The target is an SRPBCC family protein from Mycolicibacterium.

Target sequence: MAHVEATALVDRNIDELWREIGPFHAVAEWHPMLARVEGSGDEIGALRAAETRDNQHQVERLIALNPEDHRYRYEIMSTDMPVDHYVGDFSARPEDGQHSTVIWSADFEVTAGDETEVASMVRRFLASGVENLARRYA

Starting antibody Fv, with heavy and light chains each numbered sequentially: VH: QVQLVQSGAEVKKPGASVKVSCKAFGYTFTSHQIHWVRQAPGQGLEWVGWINPDSGDTNYAQKFQGRVTMTRDTSISTAYMELSRLRSDDTAVYYCARENLLEVALDIWGQGTMVTVSS VL: DIQMTQSPSSVSASVGDRVTIACRASESLLRVLNWYQQRPGKAPQLLIYAASKLHSGVPSRFSGSGSGTDFTLTINSLQPEDFATYYCQQDLHKPATFGGGTKLEIK

Computed backbone of the complex, before any changes:
């Protein structure tokens, strides 16, 4: 079981930030590597299907939602990545009235290829997202 | 033998309720969502909703919100769909179907339960 | 709701023919599109998932293609047991919806 995590400090109040990035499908608006995200719903069981700019595909299901803690978790239903039992965890916490930290982590099993290389690929995807959020609110 | 076995045909009057059962065999009942889909005579397939048998969470098509209740009993691996305030246009075959987690598709279907609503 | 439009509504073909059935979604599904076969008097059976992947046990004469809003199901070398109605289905957008069906008749 591999674990990866990416974090970034974002110049935004927690309530304002979570309103913008907390919806399950909002990832389409802020992740630079995603070309398209489709699906609907913000309840447990909702799906999001994603296509990356290099034509990789992934379908994810929302499995836990804690809006008061600014957190959701999801699992991958299907993916072009060589991973199984992938659970993602996306959250933010306040640092002060004008700053928040975004935390994005994943736990998964690597099914093919070098474990370190696959884990690095996953971490780069998460990091690209949260680092872009830091830039957007700078 | 993975299968879903549904309760028998029902004839109801307008305004009544019907409760259809769907018993699972040959797999871990709580590991897969159960969907309900109906088909009016000579018509296509229409989604009603799903239940997560582990948590009891449900999701209903807006058309049925307020009239449908989906439940389950994990001790006997059985899902239920109850439809209330029946009308003649609820006459249909009602199917339960298992969602395959890897395929994100309905891979096992029950045999269907005919519900006839007539005055 | 996502409208799923199938064409043709019916088709008549001979054993050995190649048949193509189309499905169009009113919004993009990317590749999240399923096909089902329903023989007369029977429950539907899963045929293809994720637009192009065959469900276990499905003969290789069946294939699917497409992404976004336009999808096709192809049956190569039609067999007598392929007489059925075929439905496309999406479960990505709430509510899940099915196409209106395509009835395939064997001459």
């Amino acid at each position: 079981m591999a674990h990866v995590e990416a974090t970034a400090l974002v110049d935004r109040n927690i309530d304002e930030l979570w309103r913008e990035i907390g919806p399950f499908h909002a990832v389409a608006e802020w992740h630079p590597m995603l070309a398209r995200v489709e699906g609907s719903g913000d309840e447990i069981g909702a799906l999001r299907a994603a296509e990356t700019r290099d034509n990789q595909h992934q379908v994810e299901r929302l499995i836990a939602l804690n809006p008061e803690d600014h957190r959701y978790r999801y699992e991958i239903m299907s993916t072009d990545m060589p991973v199984d039992h992938y659970v993602g965890d996306f959250s933010a916490r306040p640092e002060d009235g004008q700053h928040s930290t975004v935390i994005w982590s994943a736990d998964f099993e690597v099914t093919a290829g070098d474990e370190t290389e696959v884990a690095s690929m996953v971490r780069r995807f998460l990091a690209s997202g949260v680092e872009n959020l830091a830039r957007r609110y700078a | 033998q993975v299968q879903l076995v549904q309760s028998g045909a029902e004839v109801k009057k307008p305004g009544a309720s019907v409760k259809v059962s769907c018993k699972a065999f040959g797999y871990t009942f709580t590991s897969h969502q159960i969907h309900w889909v109906r088909q009016a005579p000579g018509q296509g397939l229409e989604w009603v909703g799903w239940i997560n048998p582990d948590s009891g969470d449900t999701n209903y098509a807006q058309k049925f919100q307020g009239r449908v209740t989906m439940t389950r009993d994990t001790s006997i691996s059985t899902a239920y769909m109850e439809l209330s305030r029946l009308r003649s246009d609820d006459t249909a075959v009602y199917y339960c179907a298992r969602e395959n987690l890897l395929e994100v598709a309905l891979d096992i279907w029950g045999q269907g339960t005919m519900v006839t609503v007539s005055s | 709701d996502i409208q799923m439009t199938q064409s043709p509504s019916s088709v008549s073909a001979s054993v050995g023919d190649r048949v193509t059935i189309a499905c169009r979604a009113s919004e993009s599904l990317l590749r999240v599109l399923n096909w089902y076969q329903q023989r007369p008097g029977k429950a539907p059976q899963l045929l293809i998932y994720a637009a192009s992947k065959l469900h276990s046990g499905v003969p290789s004469r069946f294939s699917g293609s497409g992404s976004g809003t336009d999808f096709t199901l192809t049956i190569n070398s039609l067999q007598p047991e392929d007489f059925a109605t075929y439905y496309c289905q999406q479960d990505l957008h709430k509510p899940a919806t099915f196409g209106g069906g395509t009835k395939l008749e064997i001459k």

All structures and effects described here are a structural model's predictions, plausible but unverified by experiment.

## Candidate 1: light L30A

After light L30A, in CDR-L1, the binder is predicted to hold the target more loosely than its parent, the starting design. Alanine removes most of a hydrophobic side chain, but neither design can be placed reliably on the target, so no particular contact explains the loss. The parent stays.

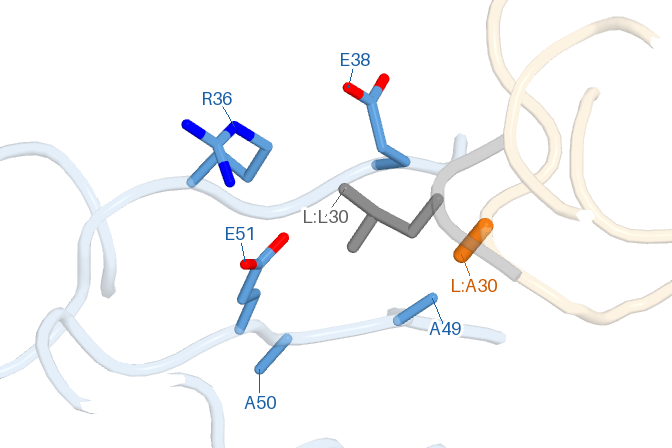
Light L30A near target R36, E38 and A49, with the old side chain in gray, the new one in orange and target residues in blue. Only one of the repeated predictions is pictured each time, with dashes for its possible hydrogen bonds; the discussion ignores those that don't recur across predictions.

## Candidate 2: light L92R

Following light L92R, in CDR-L3, the modelled complex is less stable than the parent's. A long, charged side chain replaces a nonpolar one. With the binding geometry uncertain for both designs, the cause remains open, and leucine is retained.

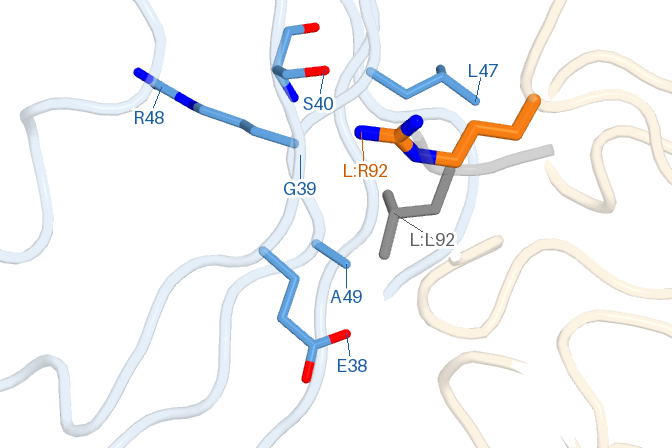
Light L92R with target E38, G39, L47, R48 and A49.

## Candidate 3: light S28R

Compared with the parent, the binder carrying light S28R shows a loss of predicted affinity. This CDR-L1 substitution adds bulk and positive charge, but again there is no dependable structure to interpret. It is dropped.

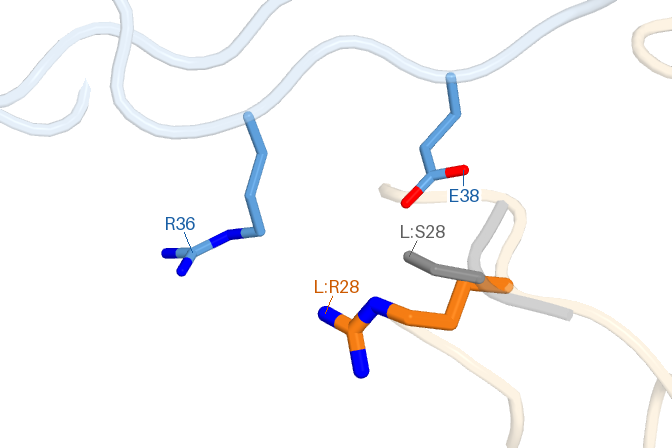
Light S28R beside target R36 and E38.

## Candidate 4: heavy Q33Y and light K94T

With heavy Q33Y and light K94T, the binder is expected to grip the target far more tightly than the parent does. It now adopts a well-defined orientation. Heavy Y33, in CDR-H1, rests against target G45 and R61, while light T94, in CDR-L3, makes a backbone hydrogen bond to target S40.

Tyrosine offers a broad face for an arginine to lie against, and the compact, neutral threonine may let its loop approach more easily than lysine does. The substitutions arrive together, so their contributions cannot be separated. Both enter the new parent.

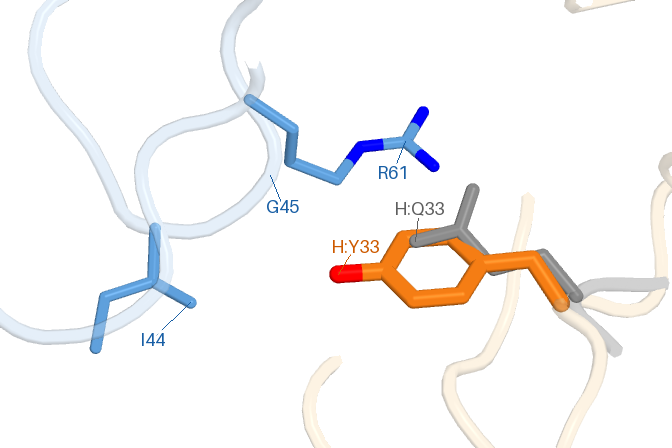
Heavy Q33Y with target I44, G45 and R61.

## Candidate 5: light H93F

Following light H93F, in CDR-L3, the computed complex is about as stable as the parent's. Histidine lies against target G39 and S40 and hydrogen-bonds to the serine. Phenylalanine gives up that bond but extends the packing to target E38, and the two changes plausibly cancel. Histidine stays.

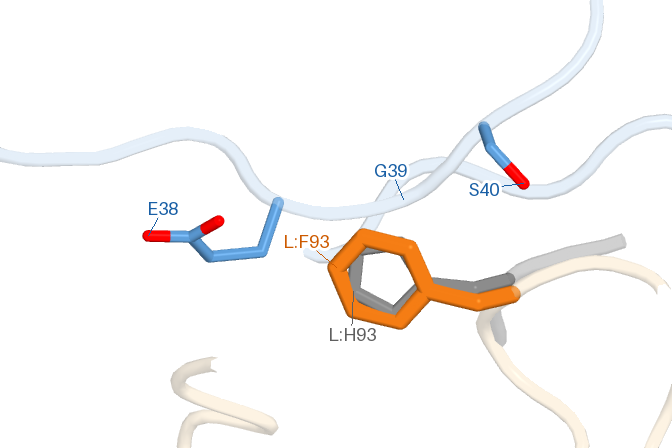
Light H93F beside target E38, G39 and S40.

## Candidate 6: light L30K

Relative to the parent, light L30K brings a large loss of predicted affinity. The parent's leucine nestles against target R36, E38, A49 and A50, whereas the lysine variant has no reliable placement. The two alanines and the aliphatic stems of the charged residues probably form a nonpolar seat, where burying a charge is costly even with a glutamate nearby. The parent is unchanged.

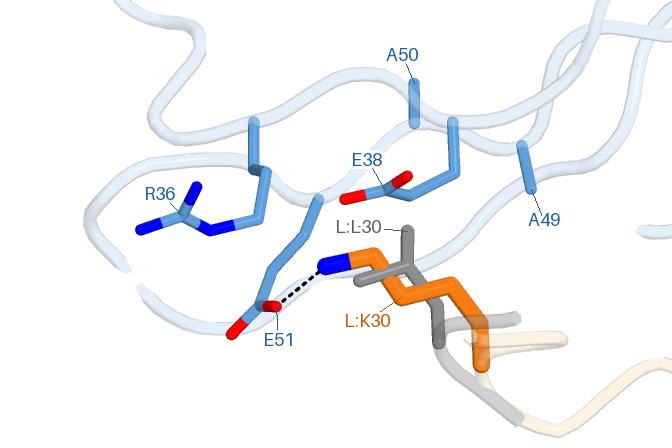
Light L30K with target R36, E38, A49 and A50.

## Candidate 7: heavy E99K and light H93F

After heavy E99K and light H93F, the binder is predicted to hold on far more loosely than the parent. Heavy E99, in CDR-H3, forms a salt bridge with target R61 in the parent, and light H93 hydrogen-bonds to target S40. The variant no longer settles into a clear binding mode.

Since light H93F alone is roughly neutral, the charge reversal is the likelier cause: it would put a positive side chain opposite the target's arginine. Neither substitution is kept.

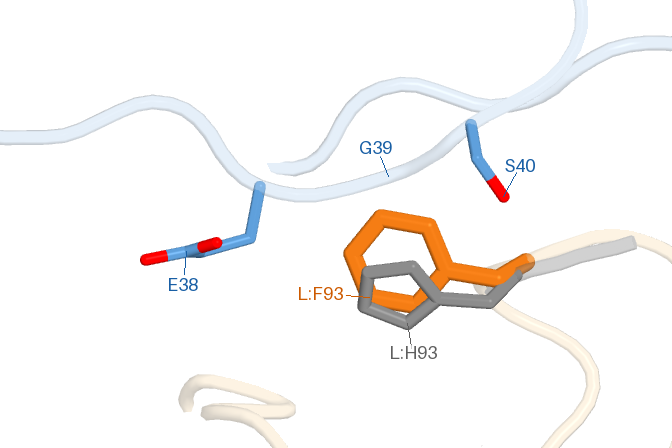
Light H93F near target E38, G39 and S40, with the variant laid onto the parent's pose.

## Candidate 8: light L30R

Following light L30R, the modelled complex is much less stable than the parent's. The leucine's fit against target R36, E38, A49 and A50 gives way to an uncertain arrangement of the whole complex. As with lysine, a long cationic side chain seems ill suited to this patch, perhaps partly through repulsion from target R36. Leucine remains.

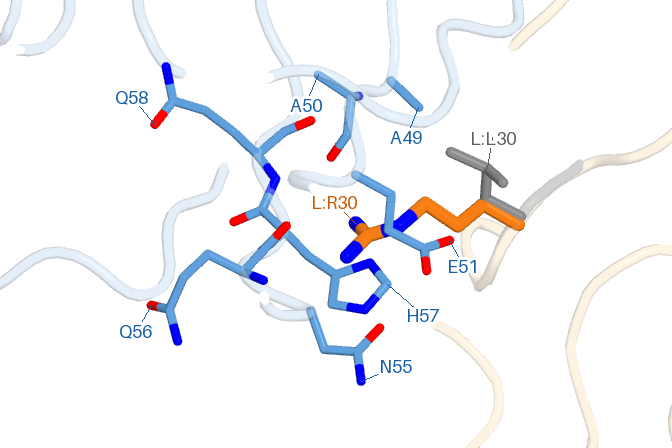
Light L30R, overlaid on the parent's pose, with target A49, A50, E51 and H57.

## Candidate 9: heavy L101H

In comparison to the parent, the binder carrying heavy L101H gains predicted affinity. Leucine at this CDR-H3 position only grazes target M77. Histidine sits against both target E75 and M77 and hydrogen-bonds to the backbone of target I76. Its flat, polar ring appears to suit a strand that offers both side chains to cover and a backbone group to bond with. This candidate becomes the parent.

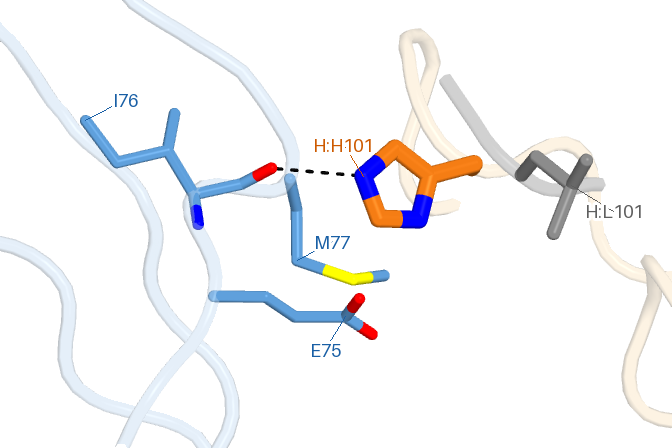
Heavy L101H with target E75, I76 and M77.

## Candidate 10: light L30Y

With light L30Y, the binder's predicted hold on the target is far weaker than the parent's. Tyrosine keeps contact with target E38 and reaches target H57, forming a hydrogen bond, but leaves target R36, A49 and A50. Nearby, light S28 loses target E38 and light R31 loses target H57, while further off heavy W50 picks up target I44.

The ring is probably too large for the leucine's seat and shifts CDR-L1, at a cost the new contacts do not repay. The parent stands.

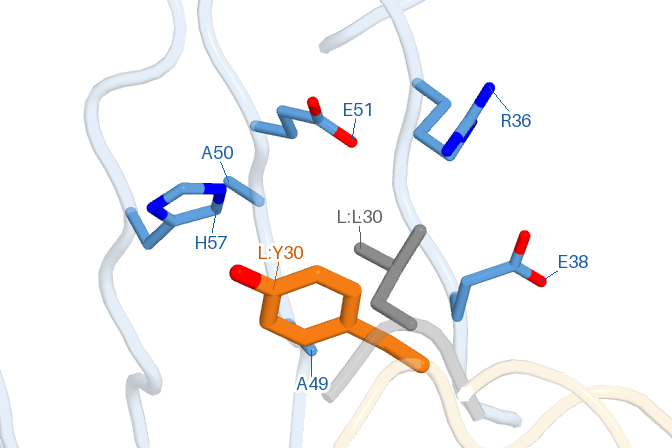
Light L30Y with target R36, E38, A49, A50 and H57.

## Candidate 11: heavy Y33R and light L30F

Following heavy Y33R and light L30F, the computed complex is far less stable than the parent's. In the parent, heavy Y33 leans on target R61 and light L30 fills the patch around target A49. The variant cannot be positioned with confidence. Arginine could repel target R61, and phenylalanine could share tyrosine's problem of size, but neither is tested alone. Both are discarded.

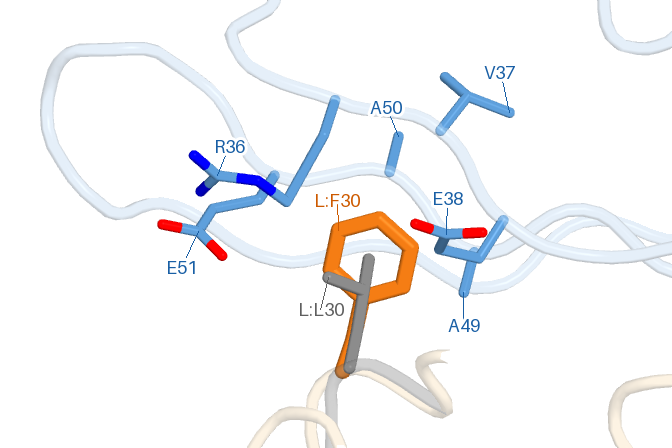
Light L30F near target R36, E38, A49 and A50, with the variant superposed on the parent's pose.

## Candidate 12: light L30T

Against the parent, the binder carrying light L30T shows lower predicted affinity. Threonine still touches target E38 but no longer meets target R36, A49 or A50. It is presumably too short and polar to cover the patch, which agrees with the earlier loss on shortening leucine to alanine. Leucine is kept.

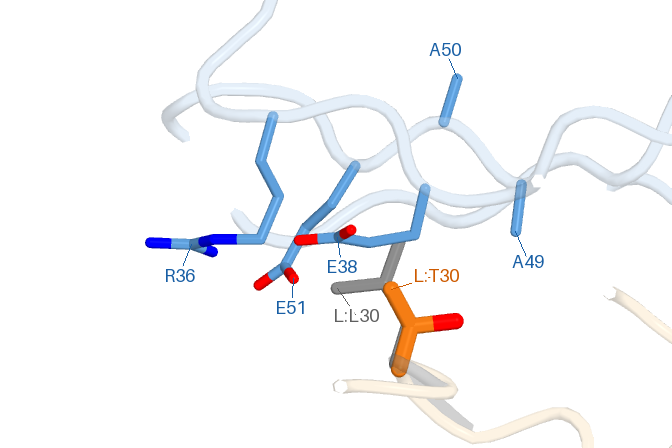
Light L30T beside target R36, E38, A49 and A50.

## Candidate 13: heavy L102Y

After heavy L102Y, in CDR-H3, the binder is predicted to hold the target more tightly than the parent does. Leucine makes only glancing contact with target M77 and S78. Tyrosine instead lies against target D84, in a loop, and hydrogen-bonds to it. Its longer reach and its hydroxyl, a good partner for a carboxylate, probably account for the gain. The substitution is carried forward.

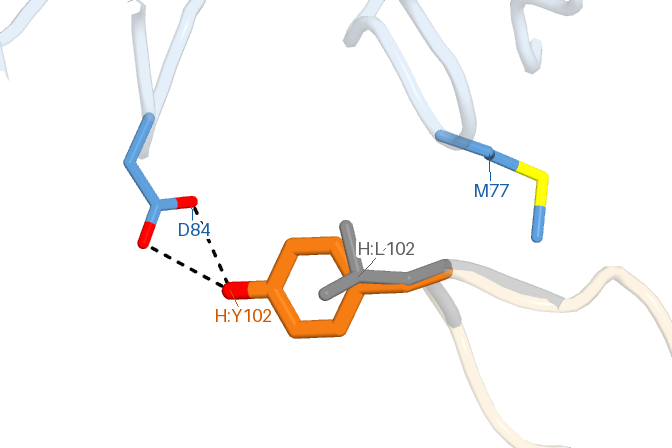
Heavy L102Y with target M77 and D84.

## Candidate 14: light H93F

Following light H93F on the updated parent, the modelled stability is essentially unchanged. Histidine contacts target G39 and hydrogen-bonds to target S40, while phenylalanine spreads across target E38, G39 and S40 without that bond. Wider packing again seems to offset the lost polar contact, and the parent keeps histidine.

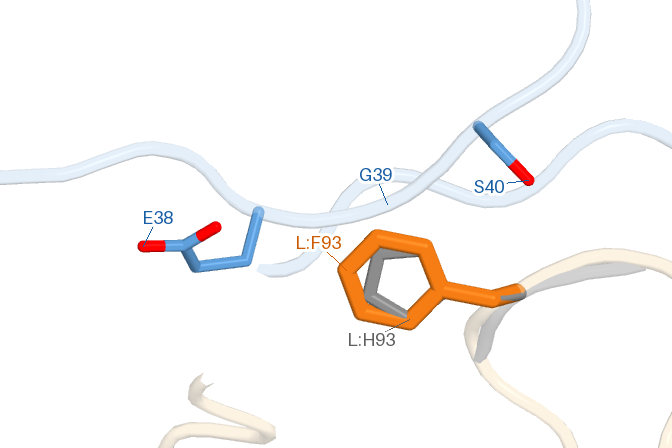
Light H93F with target E38, G39 and S40.

## Candidate 15: light K53H

Compared with the parent, the binder carrying light K53H shows no appreciable change in predicted affinity. Neither residue at this CDR-L2 position keeps a consistent contact with the target, which likely explains the indifference. The substitution is not adopted.

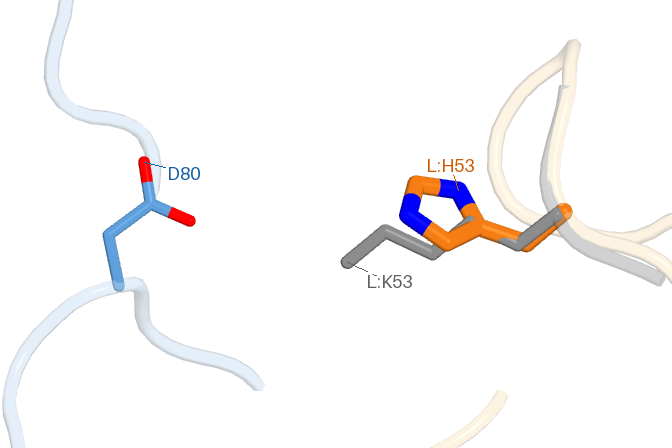
Light K53H with target D80.

## What the predictions favor

The best design is candidate 13, which carries heavy Q33Y, L101H and L102Y along with light K94T. Its interface is confidently modelled, and its predicted binding is far stronger than the starting design's.

Final sequence: VH: QVQLVQSGAEVKKPGASVKVSCKAFGYTFTSHYIHWVRQAPGQGLEWVGWINPDSGDTNYAQKFQGRVTMTRDTSISTAYMELSRLRSDDTAVYYCARENHYEVALDIWGQGTMVTVSS VL: DIQMTQSPSSVSASVGDRVTIACRASESLLRVLNWYQQRPGKAPQLLIYAASKLHSGVPSRFSGSGSGTDFTLTINSLQPEDFATYYCQQDLHTPATFGGGTKLEIK

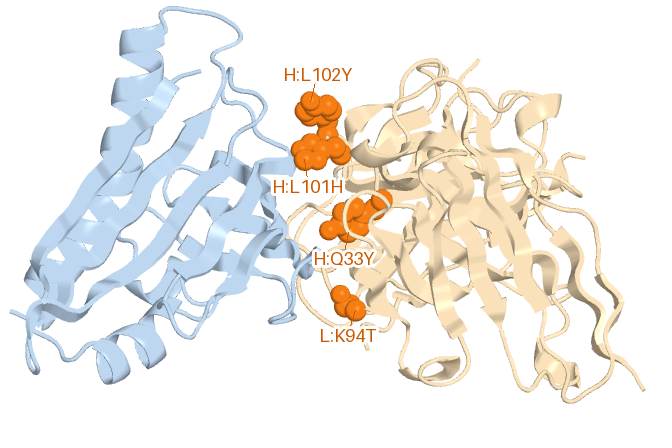
The final complex, with the target in pale blue, the binder in pale orange and side chains that differ from the start as orange spheres.

On the heavy chain, the predictions favor an acid at position 99 and a tyrosine at 33 to engage target R61, although the tyrosine's benefit is seen only together with light T94. In CDR-H3 they prefer hydrogen-bonding rings to leucine: heavy H101 for the target strand from E75 to M77, and heavy Y102 for target D84. Heavy W50 against target G45 and heavy V104 against target V59 and M77 add packing, with no alternatives tested.

On the light chain, position 30 does best with leucine, a medium-sized aliphatic side chain that covers target R36, E38, A49 and A50. Light S28 and R31 flank it, meeting target E38 and H57 respectively. Light L92 spans target E38, G39 and L47 to A49, and light H93 and T94 both hydrogen-bond to target S40. Phenylalanine is tolerated at light 93 and histidine at light 53, without gain.

The predictions argue against smaller, positively charged or bulky aromatic residues at light 30, and against arginine at light 28 or 92, though those two are tested only in the starting design. Positive charge facing target R61, at heavy 33 or 99, also looks best avoided, on the evidence of paired substitutions.